Scientist: The target is a DUF3795 domain-containing protein from Methanomicrobiales.

Target sequence: MCMEEQMYDDNKVTRSEDIRACCGFHCSQCPAYIGNIKSEEDRNRVSETWHKIYGLEIPAEAIRCDGCLKPDSENPFRIGGDCGMRNCVQDRKIAHCGECNEFPCDRIEQHMASVESVAPGCRDTLTPDEFKDFIEPYLCREFMKMT

Starting minibinder sequence: SMEEVEEIRDEILEVKKRDGGFEFHDKMFFRAKLNLVIKAAEKAGASEEAVEKLKKEVKKVVKIMQ

Structure prediction before any mutation:
Amino acid sequence: MCMEEQMYDDNKVTRSEDIRACCGFHCSQCPAYIGNIKSEEDRNRVSETWHKIYGLEIPAEAIRCDGCLKPDSENPFRIGGDCGMRNCVQDRKIAHCGECNEFPCDRIEQHMASVESVAPGCRDTLTPDEFKDFIEPYLCREFMKMT
Amino acid sequence: SMEEVEEIRDEILEVKKRDGGFEFHDKMFFRAKLNLVIKAAEKAGASEEAVEKLKKEVKKVVKIMQ
């Protein structure tokens, strides 16, 4: 790969490049991921849109997520707090649920199916940019199956 | 429809039985599913009374996750 191509595409990606959560969520595409927050207006957009789509009541100043892969020794903030799926993945010493020999277990299947069940209705009611930013990062079945 | 809300309630109760509680993302997606039922009823031209009945039931179901 030449340096010029790296400067154009990789620079836009390298800050948040391809970070996947233990549960398969695409953290580097998630608008609450700290690498994607450049201003208070970014925080406002997330707070308002999460309220609209998901009924969440998280104020803009609290919008921040370090992702579930940052080690606990670095004192990360994760917007969902403690997570049983992260704990399971860590206990099994795998990178994410897609690497588990029990994949898809009831927990991960319900997880993948939940966002899949809302996506069609959200596609009808959201702008394309809202859908890309607030639904697509959580559609993770294809990623999980590729392991 | 009210049947859809009841189906979602049953899914919520199954997660509660399995896990003893709810992850953040469970709450996110269940709330979105419930909101879409209300929106679909409004788009289909349901009466204000029918929409209010749905909203009241949705509110009860959301409280299960609190």

Colleague: All the structures and outcomes here are computed, with each effect judged at a predicted binding interface rather than measured.

Scientist: What do Glu23Lys and Phe24Ala do to the binder?

Colleague: They are expected to hurt badly. In the parent, our best design so far, loop residue Glu23 rests against target Cys83 and hydrogen-bonds to the Gly84 backbone, while binder Phe24 covers target Leu56, Ile58 and Gly80. Reversing the charge and removing the ring may undo that patch, and no reliable binding arrangement emerges.

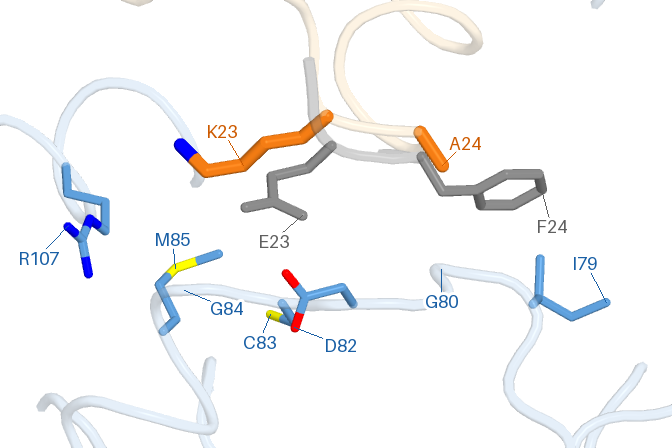
Glu23Lys and Phe24Ala near target Gly80, Cys83 and Gly84, with old side chains gray, new ones orange and target residues blue. In every panel, a dashed line is a polar contact in that particular model; only those that persist from model to model count as bonds in the text.

Scientist: How about Asp19Glu, Met28Phe and Lys33Thr?

Colleague: Predicted binding is much weaker. The parent's Asp19 forms a salt bridge with target Arg107, its Met28 meets target Tyr54 and Leu56, and its Lys33 lies on target Val118. The variant's placement is too uncertain to show which new shape fits poorly.

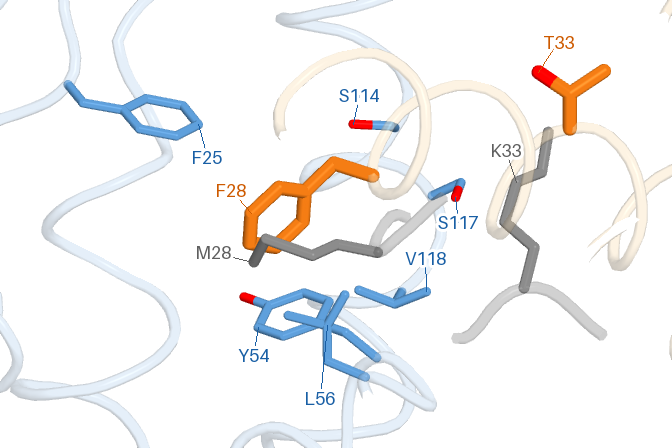
Met28Phe and Lys33Thr beside target Tyr54, Leu56 and Val118.

Scientist: And Arg18Trp, Asp19Gln and Ala32Tyr?

Colleague: These are predicted to be very harmful, leaving no dependable model of the complex. The parent's Arg18 hydrogen-bonds to target Gln110 and the Asp106 backbone, beside binder Asp19's salt bridge. Its small Ala32 sits against target Tyr54 and Val118, where tyrosine may lack room.

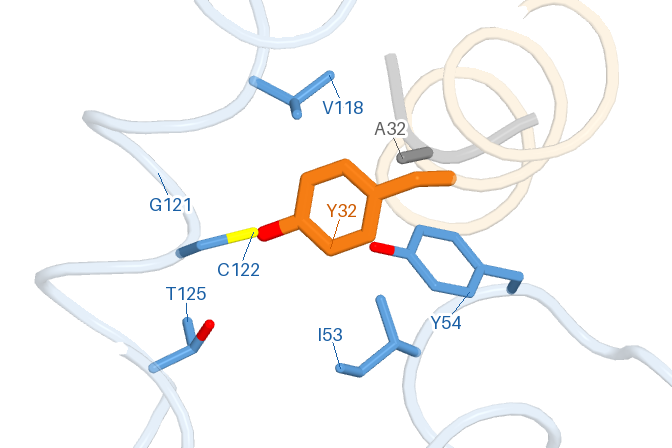
Ala32Tyr near target Tyr54 and Val118.

Scientist: What happens with His25Ala and Phe29Val?

Colleague: Predicted binding falls sharply. Binder His25 touches target Phe25 and hydrogen-bonds to His111, whereas alanine only grazes His111. Binder Phe29 spans target Phe25, Tyr54, Ser114, Val115 and Tyr138, but valine keeps just Ser114. The smaller side chains probably leave this largely hydrophobic surface unfilled.

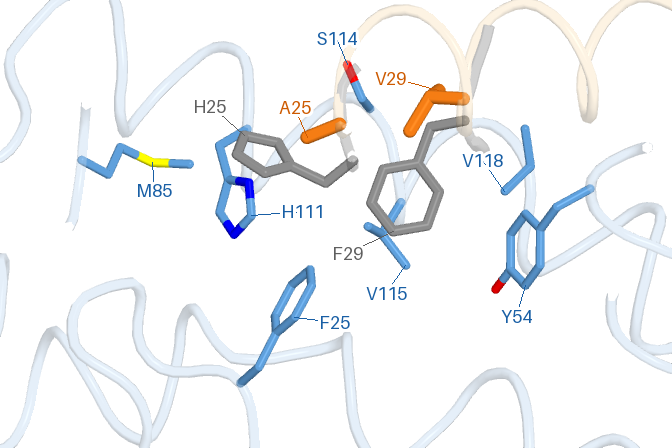
His25Ala and Phe29Val among target Phe25, Tyr54, His111 and Ser114.

Scientist: What about Val15Met, Asp26Ala, Phe29His and Arg31Glu?

Colleague: The set is expected to hurt. Binder His29 retains only target Ser114, suggesting that a smaller, polar ring cannot stand in for phenylalanine. However, binder Met15 also has less contact with target Gln110, and Ala26 loses its light touch there. Binder Glu31 still reaches target Tyr54.

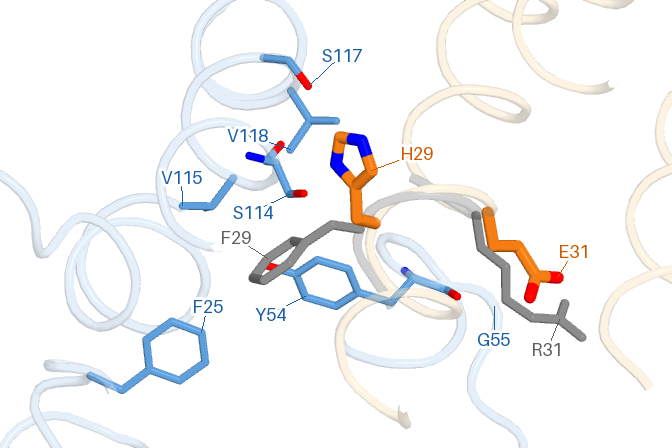
Phe29His and Arg31Glu near target Tyr54, Gly55 and Ser114.

Scientist: How do Asn35Leu and Lys53Arg fare?

Colleague: Predicted binding is stronger, and this variant becomes the parent. Binder position 35 skims target Lys52, Ile53 and Gly55, and leucine also brushes Tyr54, which may favor a nonpolar neighbor. Binder Arg53 makes no lasting contact. New hydrogen bonds, from binder Asp26 to target Gln110 and binder Arg31 to the target's Gly55 backbone, may contribute too.

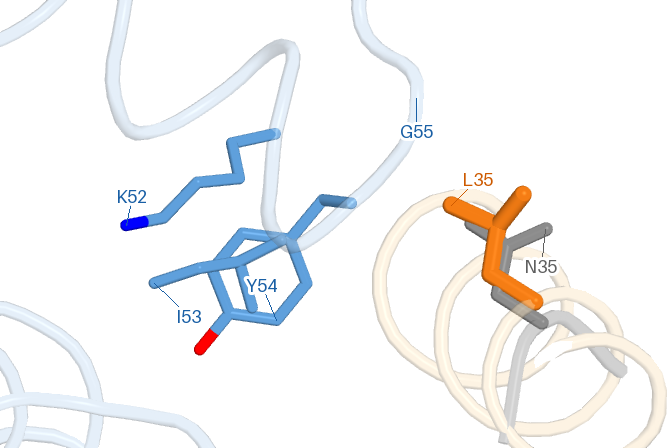
Asn35Leu beside target Lys52, Ile53, Tyr54 and Gly55.

Scientist: What follows from Glu23Met, Phe29Asp and Leu35Met?

Colleague: They are expected to hurt greatly, and the binder cannot be placed reliably. Methionine cannot keep the salt bridge that this parent's Glu23 makes with target Arg107. Aspartate at binder position 29 would put a charge among the target's aromatic rings, which is probably costly.

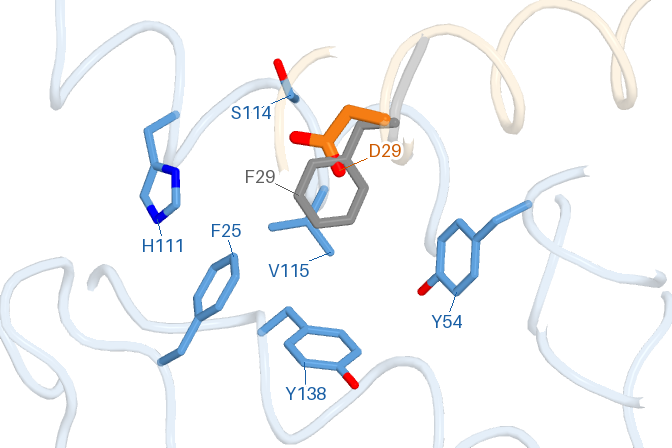
Phe29Asp, overlaid on the parent's pose, among target Phe25, Tyr54 and Tyr138.

Scientist: And Asp26Glu, Phe29Val and Leu35Glu?

Colleague: Predicted binding is far weaker. Binder Val29 reaches target Ser114 and Val115 but none of the aromatic residues, again suggesting that it is too small. Binder Glu26 also loses the hydrogen bond to target Gln110, and Glu35 no longer brushes target Tyr54.

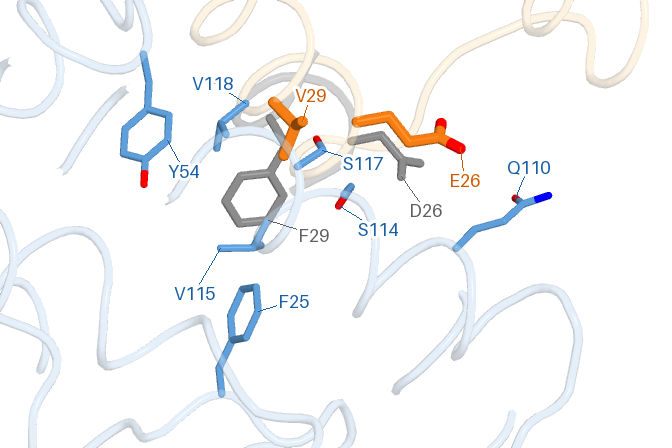
Phe29Val and Asp26Glu near target Gln110, Ser114 and Val115.

Scientist: What do Glu3Arg, Lys43Arg and Lys63Glu do?

Colleague: They are predicted to be helpful, and all carry forward. Binder Arg43 lightly touches target Asp124 and Thr125, where lysine has no stable contact. Attraction to the aspartate is plausible, but the contacts explain little, since binder positions 3 and 63 stay off the interface.

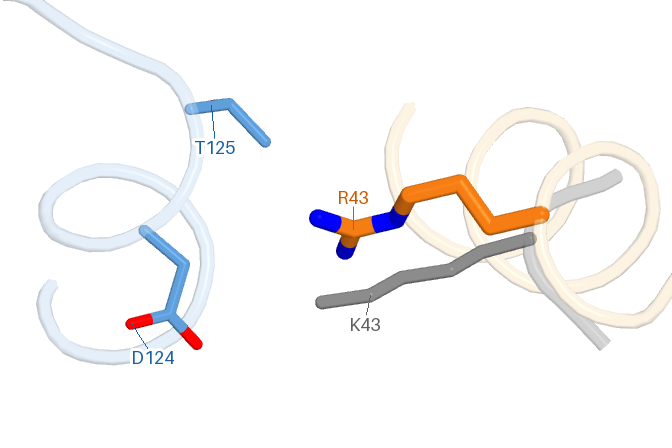
Lys43Arg near target Asp124 and Thr125.

Scientist: How about Phe24Met with Lys33Ala?

Colleague: That pair is predicted to be harmless, though no gain, so the parent stays. Binder Met24 keeps target Gly80 and trades Leu56 and Ile58 for Trp50 and Ile79, so a flexible hydrophobic chain seems acceptable. Binder Ala33 hardly reaches target Val118, at little apparent cost.

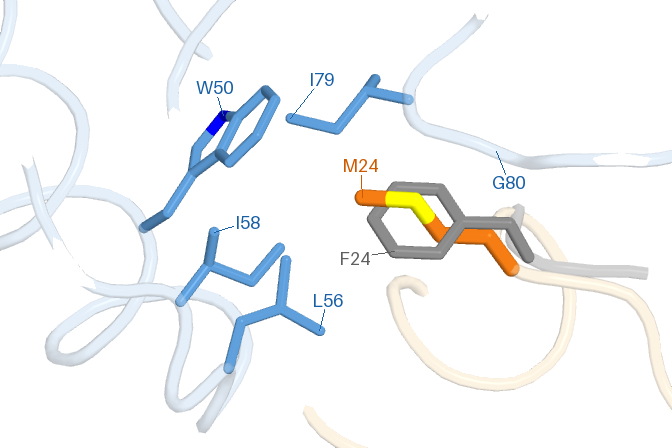
Phe24Met among target Trp50, Leu56, Ile58, Ile79 and Gly80.

Scientist: And Met28Phe, Leu36Gln and Arg43Lys?

Colleague: Predicted binding is much weaker, which the contacts do not readily explain. Binder Phe28 adds target Trp50, and Gln36 adds a hydrogen bond to the target's Val118 backbone, while Lys43 loses touch with the target. Crowding at position 28, or a polar group replacing leucine against Val118, could be responsible.

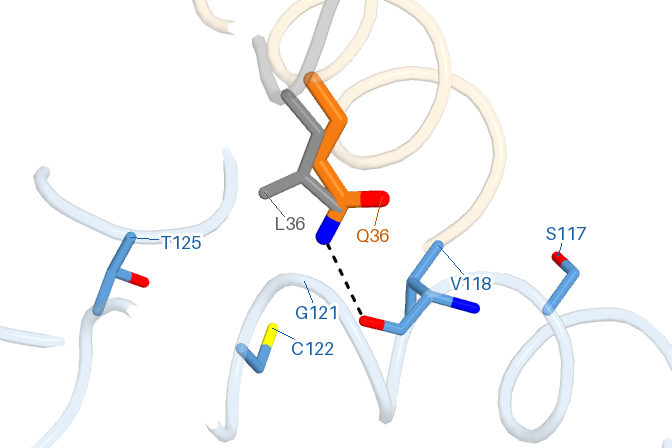
Leu36Gln beside target Val118 and Gly121.

Scientist: What about His25Glu and Met28Lys?

Colleague: They are predicted to be very harmful, with no trustworthy placement of the binder. Both bring charges to a largely hydrophobic region around target Phe25, Tyr54 and Leu56, where shedding their surrounding water is probably expensive.

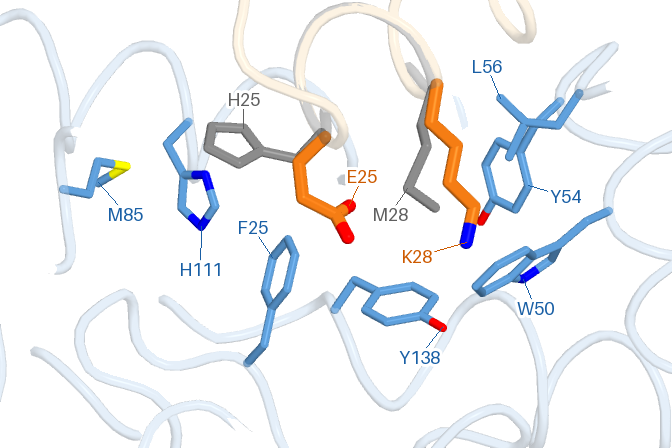
His25Glu and Met28Lys, overlaid on the parent's pose, near target Phe25, Tyr54, Leu56 and His111.

Scientist: How do Asp26His and Arg43Lys compare with the parent?

Colleague: Predicted binding is about the same, so neither is kept. Binder His26 skims target Gln110 as aspartate does, and Lys43 loses the faint contact with target Asp124 and Thr125. Binder His25 gives up its hydrogen bond to target His111, perhaps offset by Met28 reaching target Tyr138.

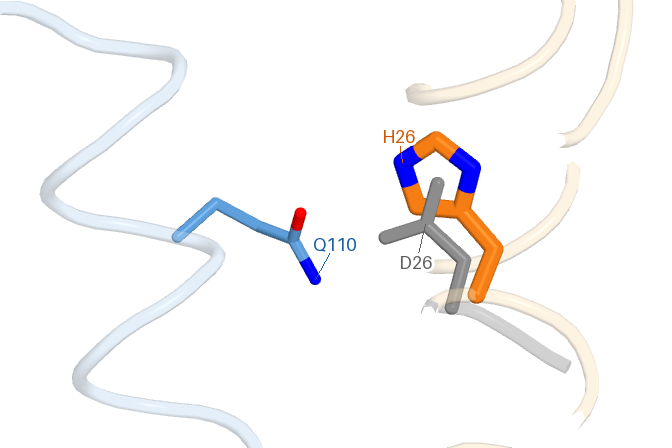
Asp26His beside target Gln110.

Scientist: What happens with Glu23Leu, Phe24Tyr, His25Thr and Met28Leu?

Colleague: They are expected to hurt. Binder Thr25 and Leu28 preserve their positions' contacts. Binder Leu23, though, loses the salt bridge to target Arg107 and the hydrogen bond to Gly84, while Tyr24 shifts from target Leu56 and Ile58 toward Ile79. Positions 23 and 24 therefore look the likelier causes.

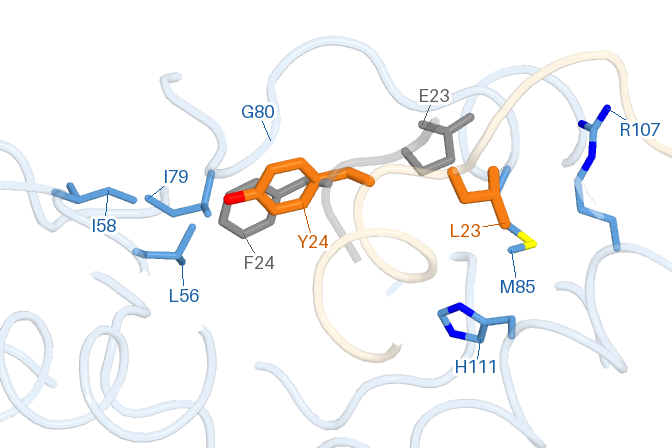
Phe24Tyr and Glu23Leu near target Leu56, Ile79 and Arg107.

Scientist: And Val15Ile with Val62Leu?

Colleague: Predicted binding is weaker. Binder Ile15 still meets target Gln110, and position 62 stays off the interface. Elsewhere, binder Phe24 loses target Ile58 and His25 loses its hydrogen bond, so the extra bulk may act indirectly by shifting the binder's helices.

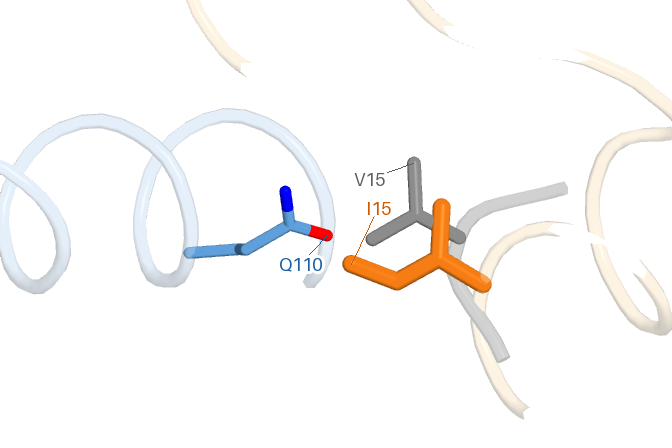
Val15Ile beside target Gln110.

Scientist: How do Asp26His, Arg43Lys and Glu48Pro fare?

Colleague: They are expected to neither help nor hurt, and the parent remains. Binder His26 again skims target Gln110, while binder Lys43 and Pro48 have no lasting target contact. Proline often disrupts helices but seems tolerated at this spot in the third helix.

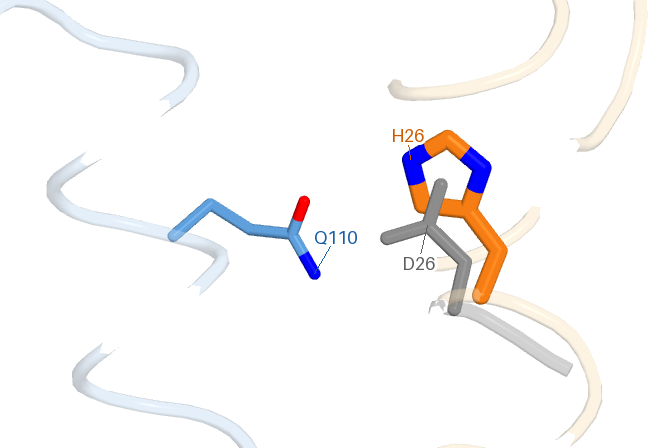
Asp26His near target Gln110.

Scientist: What do Val15Pro, Met28Gly, Arg31Lys and Leu35Phe do?

Colleague: Predicted binding is far weaker, and the binder's position becomes uncertain. The parent's Met28, Arg31 and Leu35 all lie against target Tyr54, and its Val15 meets target Gln110. Glycine removes a hydrophobic side chain, and both it and proline may destabilize the helices facing the target.

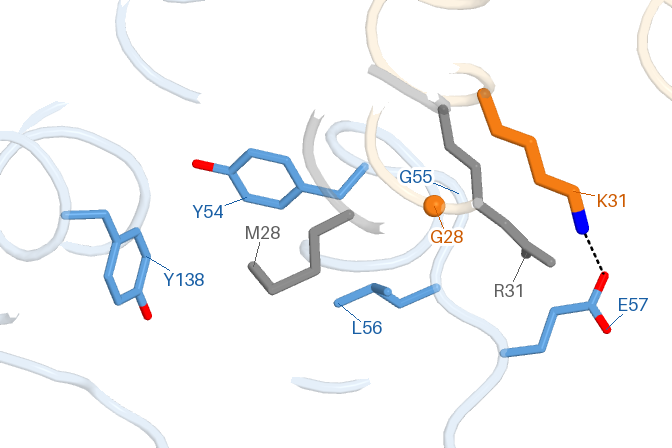
Met28Gly and Arg31Lys near target Tyr54, Gly55 and Leu56.

Scientist: What about Arg18Val, Asp26Tyr and Phe30Leu?

Colleague: This variant is predicted to be harmful. Valine cannot make binder Arg18's hydrogen bond to target Gln110, and binder Leu30 loses a light contact with the same residue. Binder Tyr26 settles against that glutamine, apparently without making up the difference.

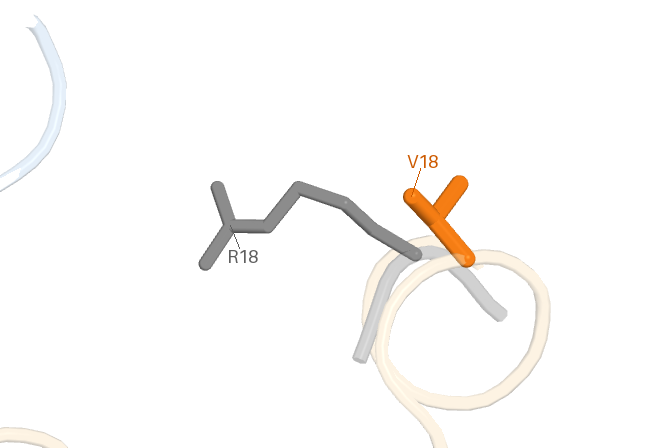
Arg18Val, with the parent overlaid on the new pose and no target residue close enough to draw.

Scientist: And Asp26His, Leu54Ile, Glu57Arg and Val62Ala?

Colleague: They are expected to help, and all four are kept. None of the new side chains holds a stable target contact, so the effect is probably indirect, perhaps through repacking of the binder's third helix. Binder Asp19 regains its salt bridge with target Arg107, binder Met28 trades target Leu56 for Tyr138, and binder Leu36 reaches target Cys122.

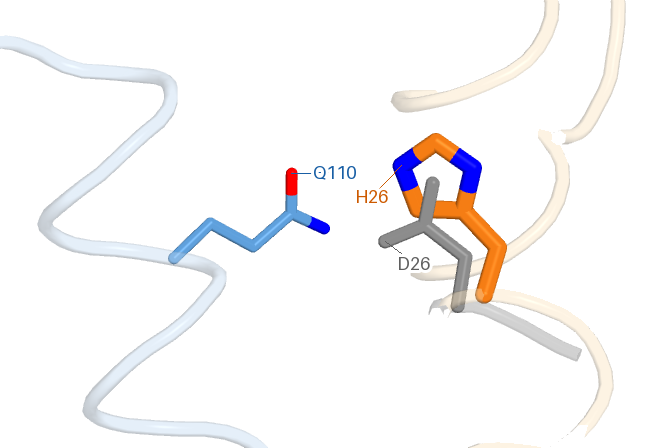
Asp26His with target Gln110.

Scientist: Which design comes out best overall?

Colleague: That last variant, whose predicted binding is far stronger than the starting design's, with a confidently modelled interface. It carries nine substitutions: Glu3Arg, Asp26His, Asn35Leu, Lys43Arg, Lys53Arg, Leu54Ile, Glu57Arg, Val62Ala and Lys63Glu.

Final sequence: SMREVEEIRDEILEVKKRDGGFEFHHKMFFRAKLLLVIKAAERAGASEEAVERIKKRVKKVAEIMQ

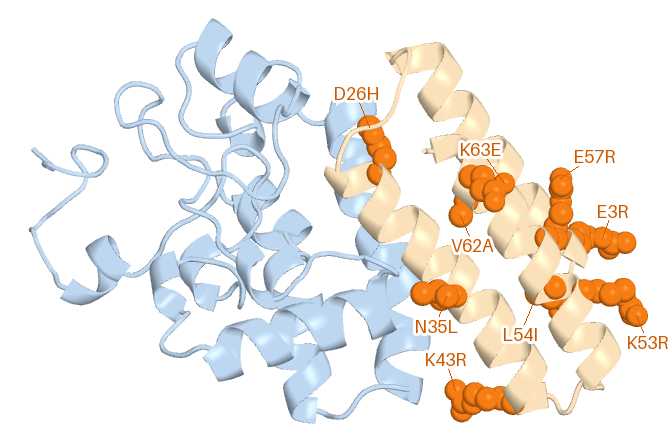
The final complex, with the target pale blue, the binder pale orange and side chains that differ from the start as orange spheres.

Scientist: So what does this target want from a binder?

Colleague: The substitutions come in groups, so individual roles are inferred, but the predictions favor a hydrophobic face on the binder's second helix. Its center is Phe29, against target Phe25, Tyr54 and Tyr138. Around that, they favor phenylalanine or methionine at binder position 24, histidine at 25, flexible methionine at 28, small alanine at 32, and leucines at 35 and 36.

At the edges, they favor polar partners: binder Arg18 for target Gln110, binder Asp19 for target Arg107, binder Glu23 for the target's Gly84 backbone, and binder Arg43, which forms a salt bridge with target Asp124 in the final model. They argue against small or polar residues at binder position 29, charges at 25 and 28, bulky rings at 28 and 32, and helix breakers along the binding face.